Q: The target is a four helix bundle protein from Acidobacteriaceae.

Target sequence: MVTSYKDLKVWQRGIELSLAIYKLTASFPSDERFGLISQFQRAVVSVPSNIAEGYGRGTRKDYKQFLSIARGSTLEVQTQLLIARELGYGNPALFQRAESLKRKVKCSTPSFASSERLSGPWALTPGPSHNFRSSAEARPKETLDASS

Starting minibinder: MTVKQQIELITALLDVIDKALKKIEKVVEAGGDPDSITLEDMKSIENSMADVEDAYDNYEKLKEEYQ

Predicted complex (target, then binder):
Amino acid sequence: MVTSYKDLKVWQRGIELSLAIYKLTASFPSDERFGLISQFQRAVVSVPSNIAEGYGRGTRKDYKQFLSIARGSTLEVQTQLLIARELGYGNPALFQRAESLKRKVKCSTPSFASSERLSGPWALTPGPSHNFRSSAEARPKETLDASS
Amino acid sequence: MTVKQQIELITALLDVIDKALKKIEKVVEAGGDPDSITLEDMKSIENSMADVEDAYDNYEKLKEEYQ
């Protein structure tokens, strides 16, 4: 007998995803605690939360709205995962190497040409998304000065 | 499980969830009374997701391998 949103497979997978992200982010550098870790964990919890909210509303219109929000959060998590992979988070060898270089010399002379992003066997193969034509870059939005 | 295996498993989970949500969204949009949906309707929708089933199978295989 179906008795709650907890019987929905998609909700159950959303819970599994949330737990997996919490486990993964435990290996991230601690200075990301209020940055990428916080964003990652908030976005992923939104997935099963919005599935449950949609169920609780009881109408098709509201359910569609909350499912759309949940799907948007899934895409956000996917983007954050790609960012974490490109930064080498969760790979202790790459992270220790980066920290050692940063600590060894505080020379801020950027004499290196921009190189390819960090890549390795687990790196994302870049898709054909680079049309070198100007894409609408995020213009510098005025940052709302809430903290100062 | 290694971080590489964790990322692979998470990627498979994201694929399952995205496909399931897209399918459910389409059925909800196309279906009956906009002011009514039951949990049994939702379970019927999920149970008839043959095109999502390959993604579920792939995820379950990875989960079993990487325990």

A: All structures and binding effects discussed here are computed predictions, not measurements.

Q: Would Leu13→Glu/Glu25→Gln make the binder worse or better at binding?

A: Neither, by prediction, so the start remains the running best. In the binder's first helix, Leu13 touches target Arg13, Glu16 and Leu17; glutamate keeps the Leu17 contact but sits near the like-charged Glu16. Position 25 trades contact with target Ser68 for a hydrogen bond to Arg71, which may compensate.

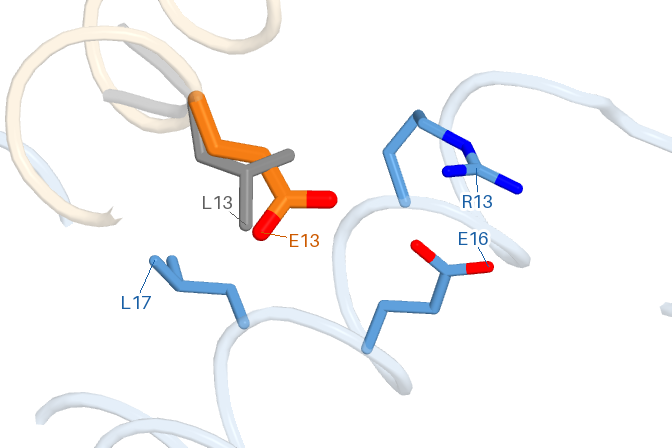
Leu13→Glu beside target Arg13, Glu16 and Leu17, with the old side chain gray, the new orange and target residues blue. Here and below, any dashes link polar atoms that lie close in one sampled model; some don't hold up in repeat predictions, and the text doesn't count them.

Q: Is Val28→Leu a gain-of-affinity mutation?

A: Yes, predicted affinity improves, and this becomes the running best. Late in the first helix, both side chains lie against target Arg60, Tyr63 and Lys64. With leucine the pose shifts and a backbone hydrogen bond to Arg60 appears. Its longer reach may suit the tyrosine ring and those basic residues' hydrocarbon stems.

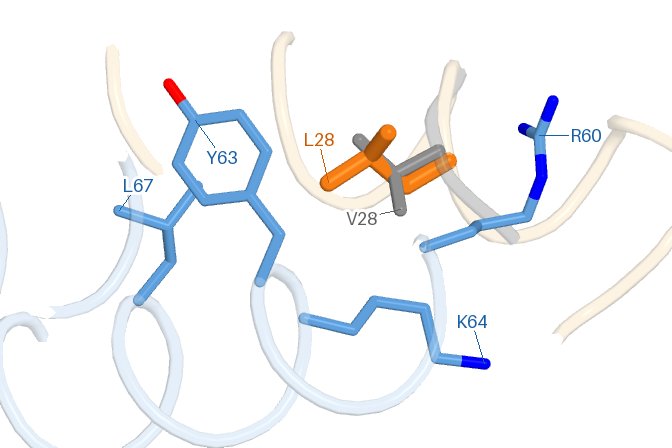
Val28→Leu with target Arg60, Tyr63, Lys64 and Leu67.

Q: Is binding worse or better with Lys4→Glu/Tyr59→Arg?

A: Worse, as modelled, so both are dropped. Previously unengaged, binder position 4 gains a salt bridge to target Arg97. On the second helix, Tyr59 touches and hydrogen-bonds to target Glu16, whereas arginine finds no lasting partner. That loss may outweigh the bridge.

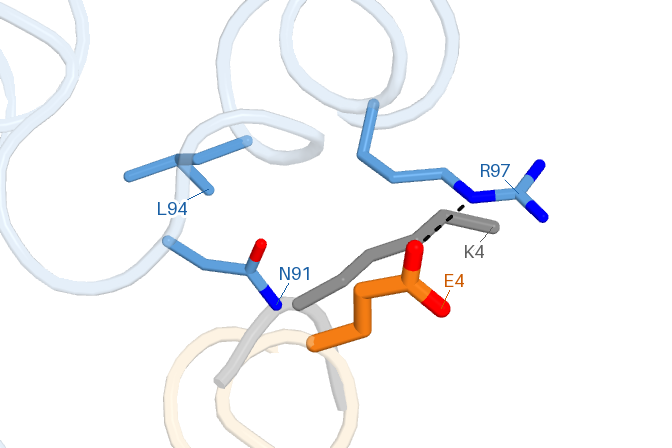
Lys4→Glu with target Asn91, Leu94 and Arg97.

Q: Does Leu14→Tyr/Ile37→Leu tend to improve or spoil binding?

A: It is predicted to do neither, and is not kept. Midway along the first helix, Leu14 meets target Leu17, Thr74, Val77 and Gln78. Tyrosine loses Leu17 and Val77 but hydrogen-bonds to Gln78, perhaps an even trade. Binder loop position 37 touches target Thr59 and Tyr63 either way.

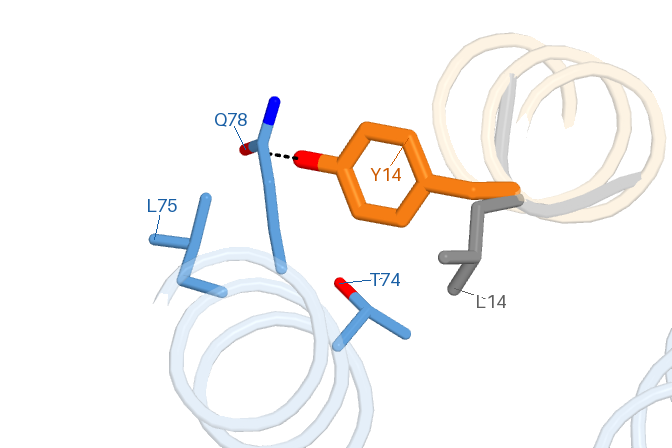
Leu14→Tyr with target Thr74, Leu75 and Gln78, the old binder overlaid on the new pose.

Q: How does Lys63→Arg compare with the running best in affinity?

A: The predictions match closely, so lysine stays. Either positive side chain on the second helix forms a salt bridge with target Glu16.

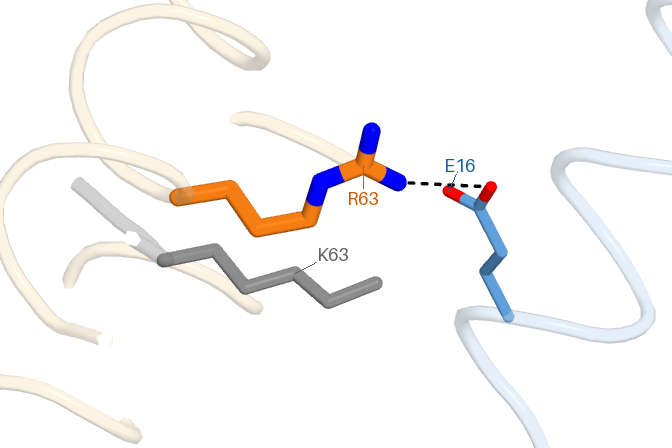
Lys63→Arg with target Glu16.

Q: With Leu13→Glu/Tyr59→Lys, does the binder become less sticky?

A: Yes, far less by prediction, and the variant is discarded. Binder Glu13 replaces leucine's nonpolar contacts with a salt bridge to target Arg13, but lies near the negative Glu16. Binder Lys59 loses tyrosine's hold on that glutamate. Since Leu13→Glu is tolerated in the first variant, and both variants replacing Tyr59 suffer, losing tyrosine seems the likelier cause, though it is not isolated.

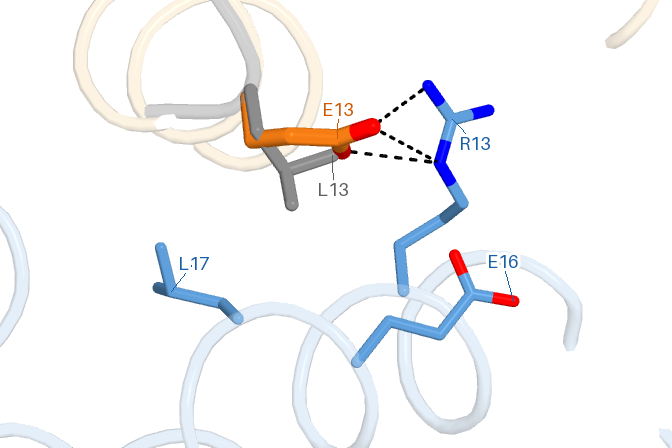
Leu13→Glu with target Arg13, Glu16 and Leu17.

Q: Would Ile24→Asp/Met49→Lys make binding worse or better?

A: Better, as computed, and both enter the running best. In the first helix, Ile24 rests on target Leu67, while aspartate only grazes Val10 and Leu67. Position 49, on the second helix, has no stable target contact before or after. The pose shifts and some binder loop contacts disappear, so the contacts do not explain the gain.

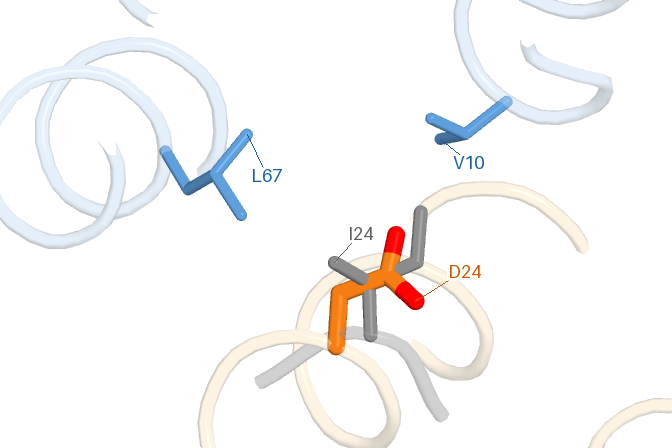
Ile24→Asp with target Val10 and Leu67.

Q: Does the reversal Leu28→Val gain affinity?

A: No, predicted affinity is about unchanged, and leucine stays. Valine retains target Arg60 and Tyr63 but loses Lys64. Leucine's earlier advantage apparently depends on the surrounding sequence or pose.

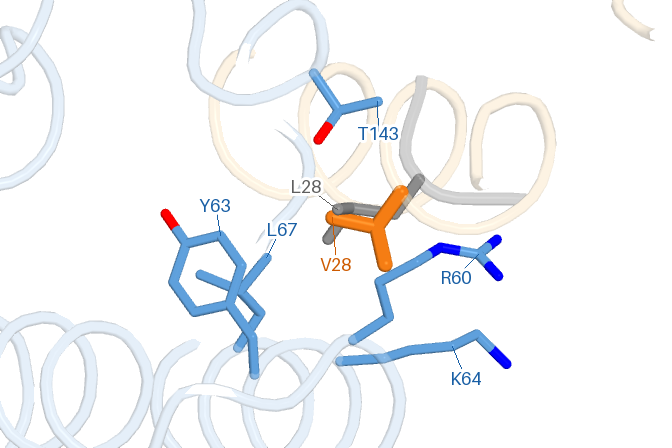
Leu28→Val with target Arg60, Tyr63, Lys64 and Leu67.

Q: Is binding worse or better with Asp24→Asn?

A: Neither, as modelled, so aspartate remains. Both merely brush target Val10 and Leu67, and asparagine also skims Asp145. The negative charge here therefore seems dispensable.

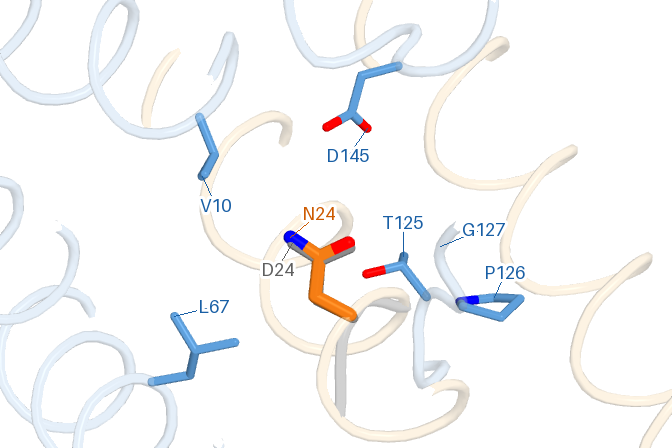
Asp24→Asn with target Val10, Leu67 and Asp145, the old binder overlaid on the new pose.

Q: Does Lys22→Ile/Leu28→Val improve or spoil binding?

A: It seems to do neither in the predictions, and is not adopted. On the first helix, isoleucine leans on target Arg71 as lysine does, while valine again loses target Lys64. Removing a positive charge beside arginine brings no evident benefit in this pairing.

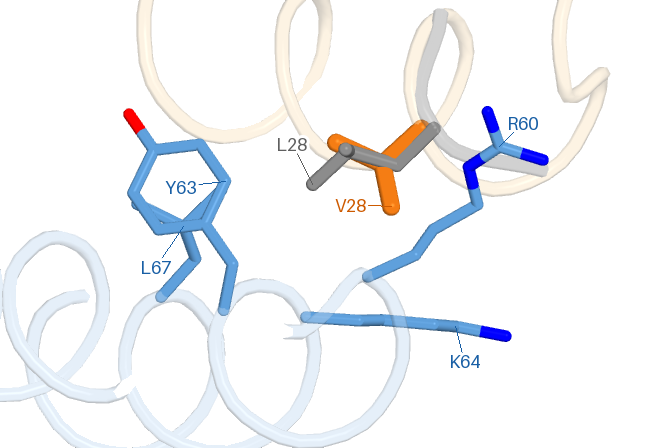
Leu28→Val with target Arg60, Tyr63, Lys64 and Leu67.

Q: How does Leu14→Phe/Ile17→Leu compare with the running best?

A: Its predicted affinity falls far short, so neither mutation stays. Binder Phe14 keeps target Leu17, Val77 and Gln78 but loses Thr74. One turn along, position 17 keeps target Leu17 and swaps Arg13 for Val10 and Gly14. Binder Leu21 also loses target Val10 and Ile51. The new side chains are still hydrophobic, so shape probably matters, though neither can be blamed alone.

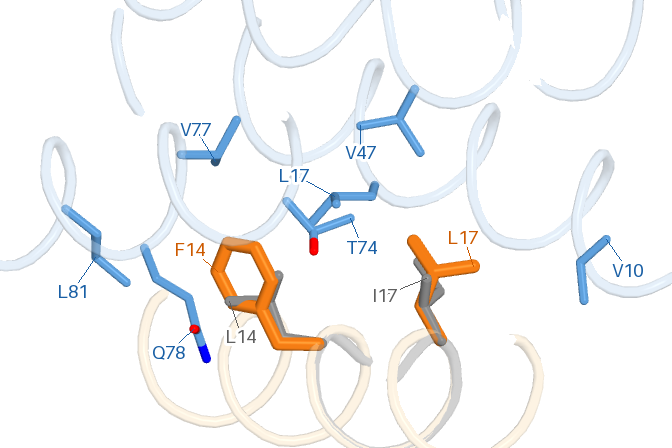
Leu14→Phe/Ile17→Leu with target Val10, Leu17, Thr74, Val77 and Gln78, the old binder overlaid on the new pose.

Q: Does Leu28→Met make the binder less sticky?

A: No, it is expected to be about equally sticky, and leucine is retained. Methionine reaches the same target Arg60, Tyr63 and Lys64, suggesting that this patch accepts several nonpolar shapes.

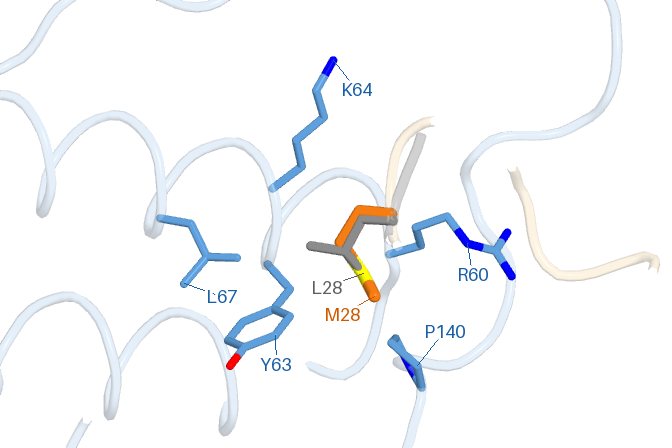
Leu28→Met with target Arg60, Tyr63 and Lys64, the old binder overlaid on the new pose.

Q: Would Leu14→Gln/Lys63→Glu make binding worse or better?

A: Far worse, by prediction, and both are dropped. Binder Gln14 hydrogen-bonds to the backbone of target Thr74 and keeps Leu17 and Gln78, but loses Val77. Binder Glu63 gives up the salt bridge to target Glu16. A polar group in a largely nonpolar site, the charge reversal, or both could be responsible.

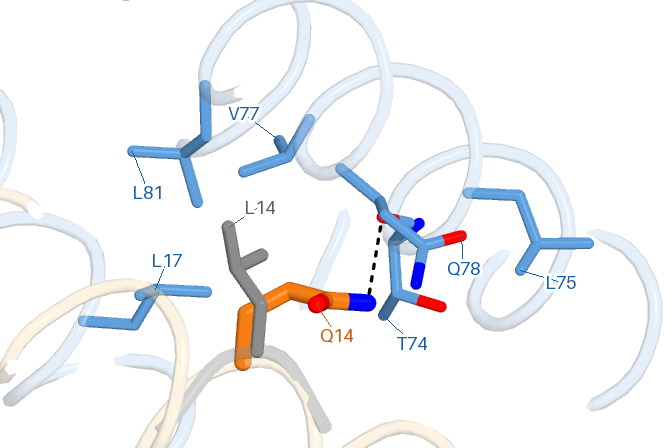
Leu14→Gln with target Leu17, Thr74, Val77 and Gln78, the old binder overlaid on the new pose.

Q: Does Val16→Asp/Leu21→Gly gain affinity?

A: No, predicted affinity drops sharply, and the variant is set aside. It cannot be placed reliably on the target, so its contacts are unknown. In the running best, Val16 touches target Arg13, and Leu21 nestles among target Val10, Ile51, Leu67, Ala70 and Arg71. Glycine plausibly empties that pocket and loosens the first helix, although aspartate may contribute.

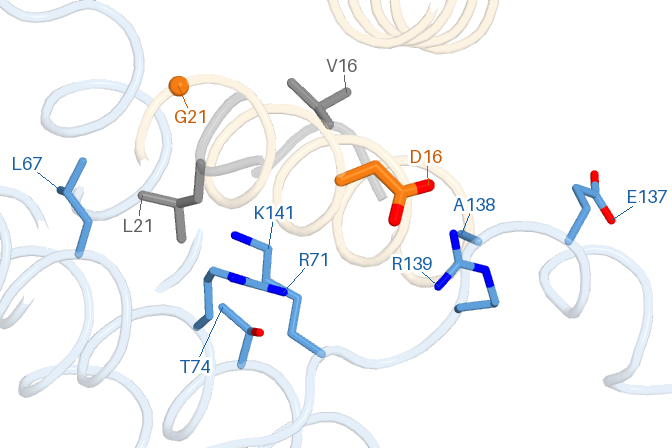
Val16→Asp/Leu21→Gly with target Leu67, Arg71 and Thr74, the variant overlaid on the earlier design's pose.

Q: Is binding worse or better with Ile7→Tyr/Gly31→Glu?

A: Better, as modelled, making this the running best. Early in the first helix, Ile7 contacts target Leu24, Leu81 and Trp122. Tyrosine keeps both leucines, loses Trp122, adds Ala84 and Arg85, and hydrogen-bonds to the backbones of Ala84 and Tyr89. At the helix's other end, Glu31 settles against target Arg60, which glycine scarcely reaches. Either the hydroxyl-tipped ring or the acid near arginine could help.

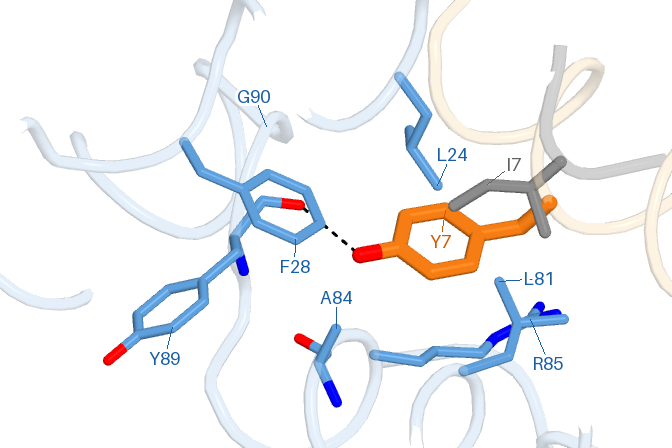
Ile7→Tyr with target Leu24, Leu81, Ala84, Arg85 and Tyr89.

Q: Does Tyr7→Ile/Glu25→Met tend to improve or spoil binding?

A: Neither, by prediction, so the running best stands. Isoleucine keeps target Leu24 and Leu81 but loses tyrosine's hydrogen bonds and extra reach. Methionine gives up a hydrogen bond to the backbone of target Ser68 while spreading across Lys64, Leu67, Ser68 and Arg71. That broader contact may offset a loss at position 7, or both mutations may matter little.

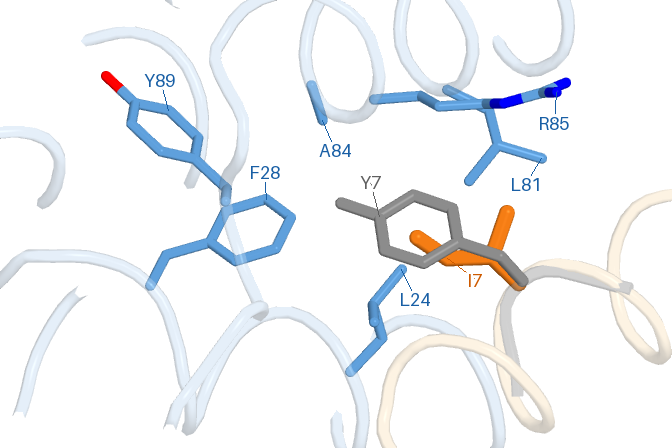
Tyr7→Ile with target Leu24, Leu81, Ala84, Arg85 and Tyr89.

Q: Which design is best overall?

A: The one carrying Ile7→Tyr/Ile24→Asp/Val28→Leu/Gly31→Glu/Met49→Lys. It is predicted to bind far better than the start, with a confidently modelled interface.

Final sequence: MTVKQQYELITALLDVIDKALKKDEKVLEAEGDPDSITLEDMKSIENSKADVEDAYDNYEKLKEEYQ

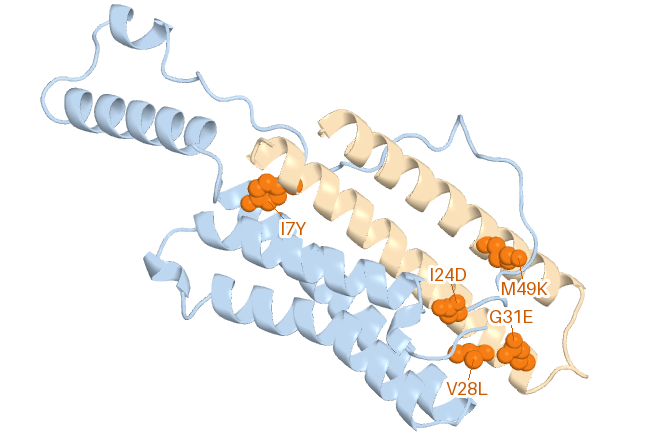
The final complex, with the target pale blue, the binder pale orange and side chains differing from the start as orange spheres.

Q: What does this target want from a binder?

A: The predictions favor a hydrophobic stripe along the binder's first helix, through positions 7, 10, 13, 14, 17, 21 and 28. Its center, Leu14, Ile17 and Leu21, looks the most demanding, although a variant with Tyr14 holds level. Position 7 accepts tyrosine or isoleucine, and 28 accepts leucine, methionine or, in the later background, valine. Position 24 can be small and polar.

Around that stripe, the favored design places binder Asp18, Glu29 and Glu31 against target Arg71, Lys64 and Arg60 respectively, and keeps binder Tyr59 hydrogen-bonded to target Glu16.

The predictions disfavor variants with a basic residue at binder position 59, and the pairs Leu14→Phe/Ile17→Leu, Leu14→Gln/Lys63→Glu and Val16→Asp/Leu21→Gly. Each warning rests on paired mutations, so blame for any single one remains an inference.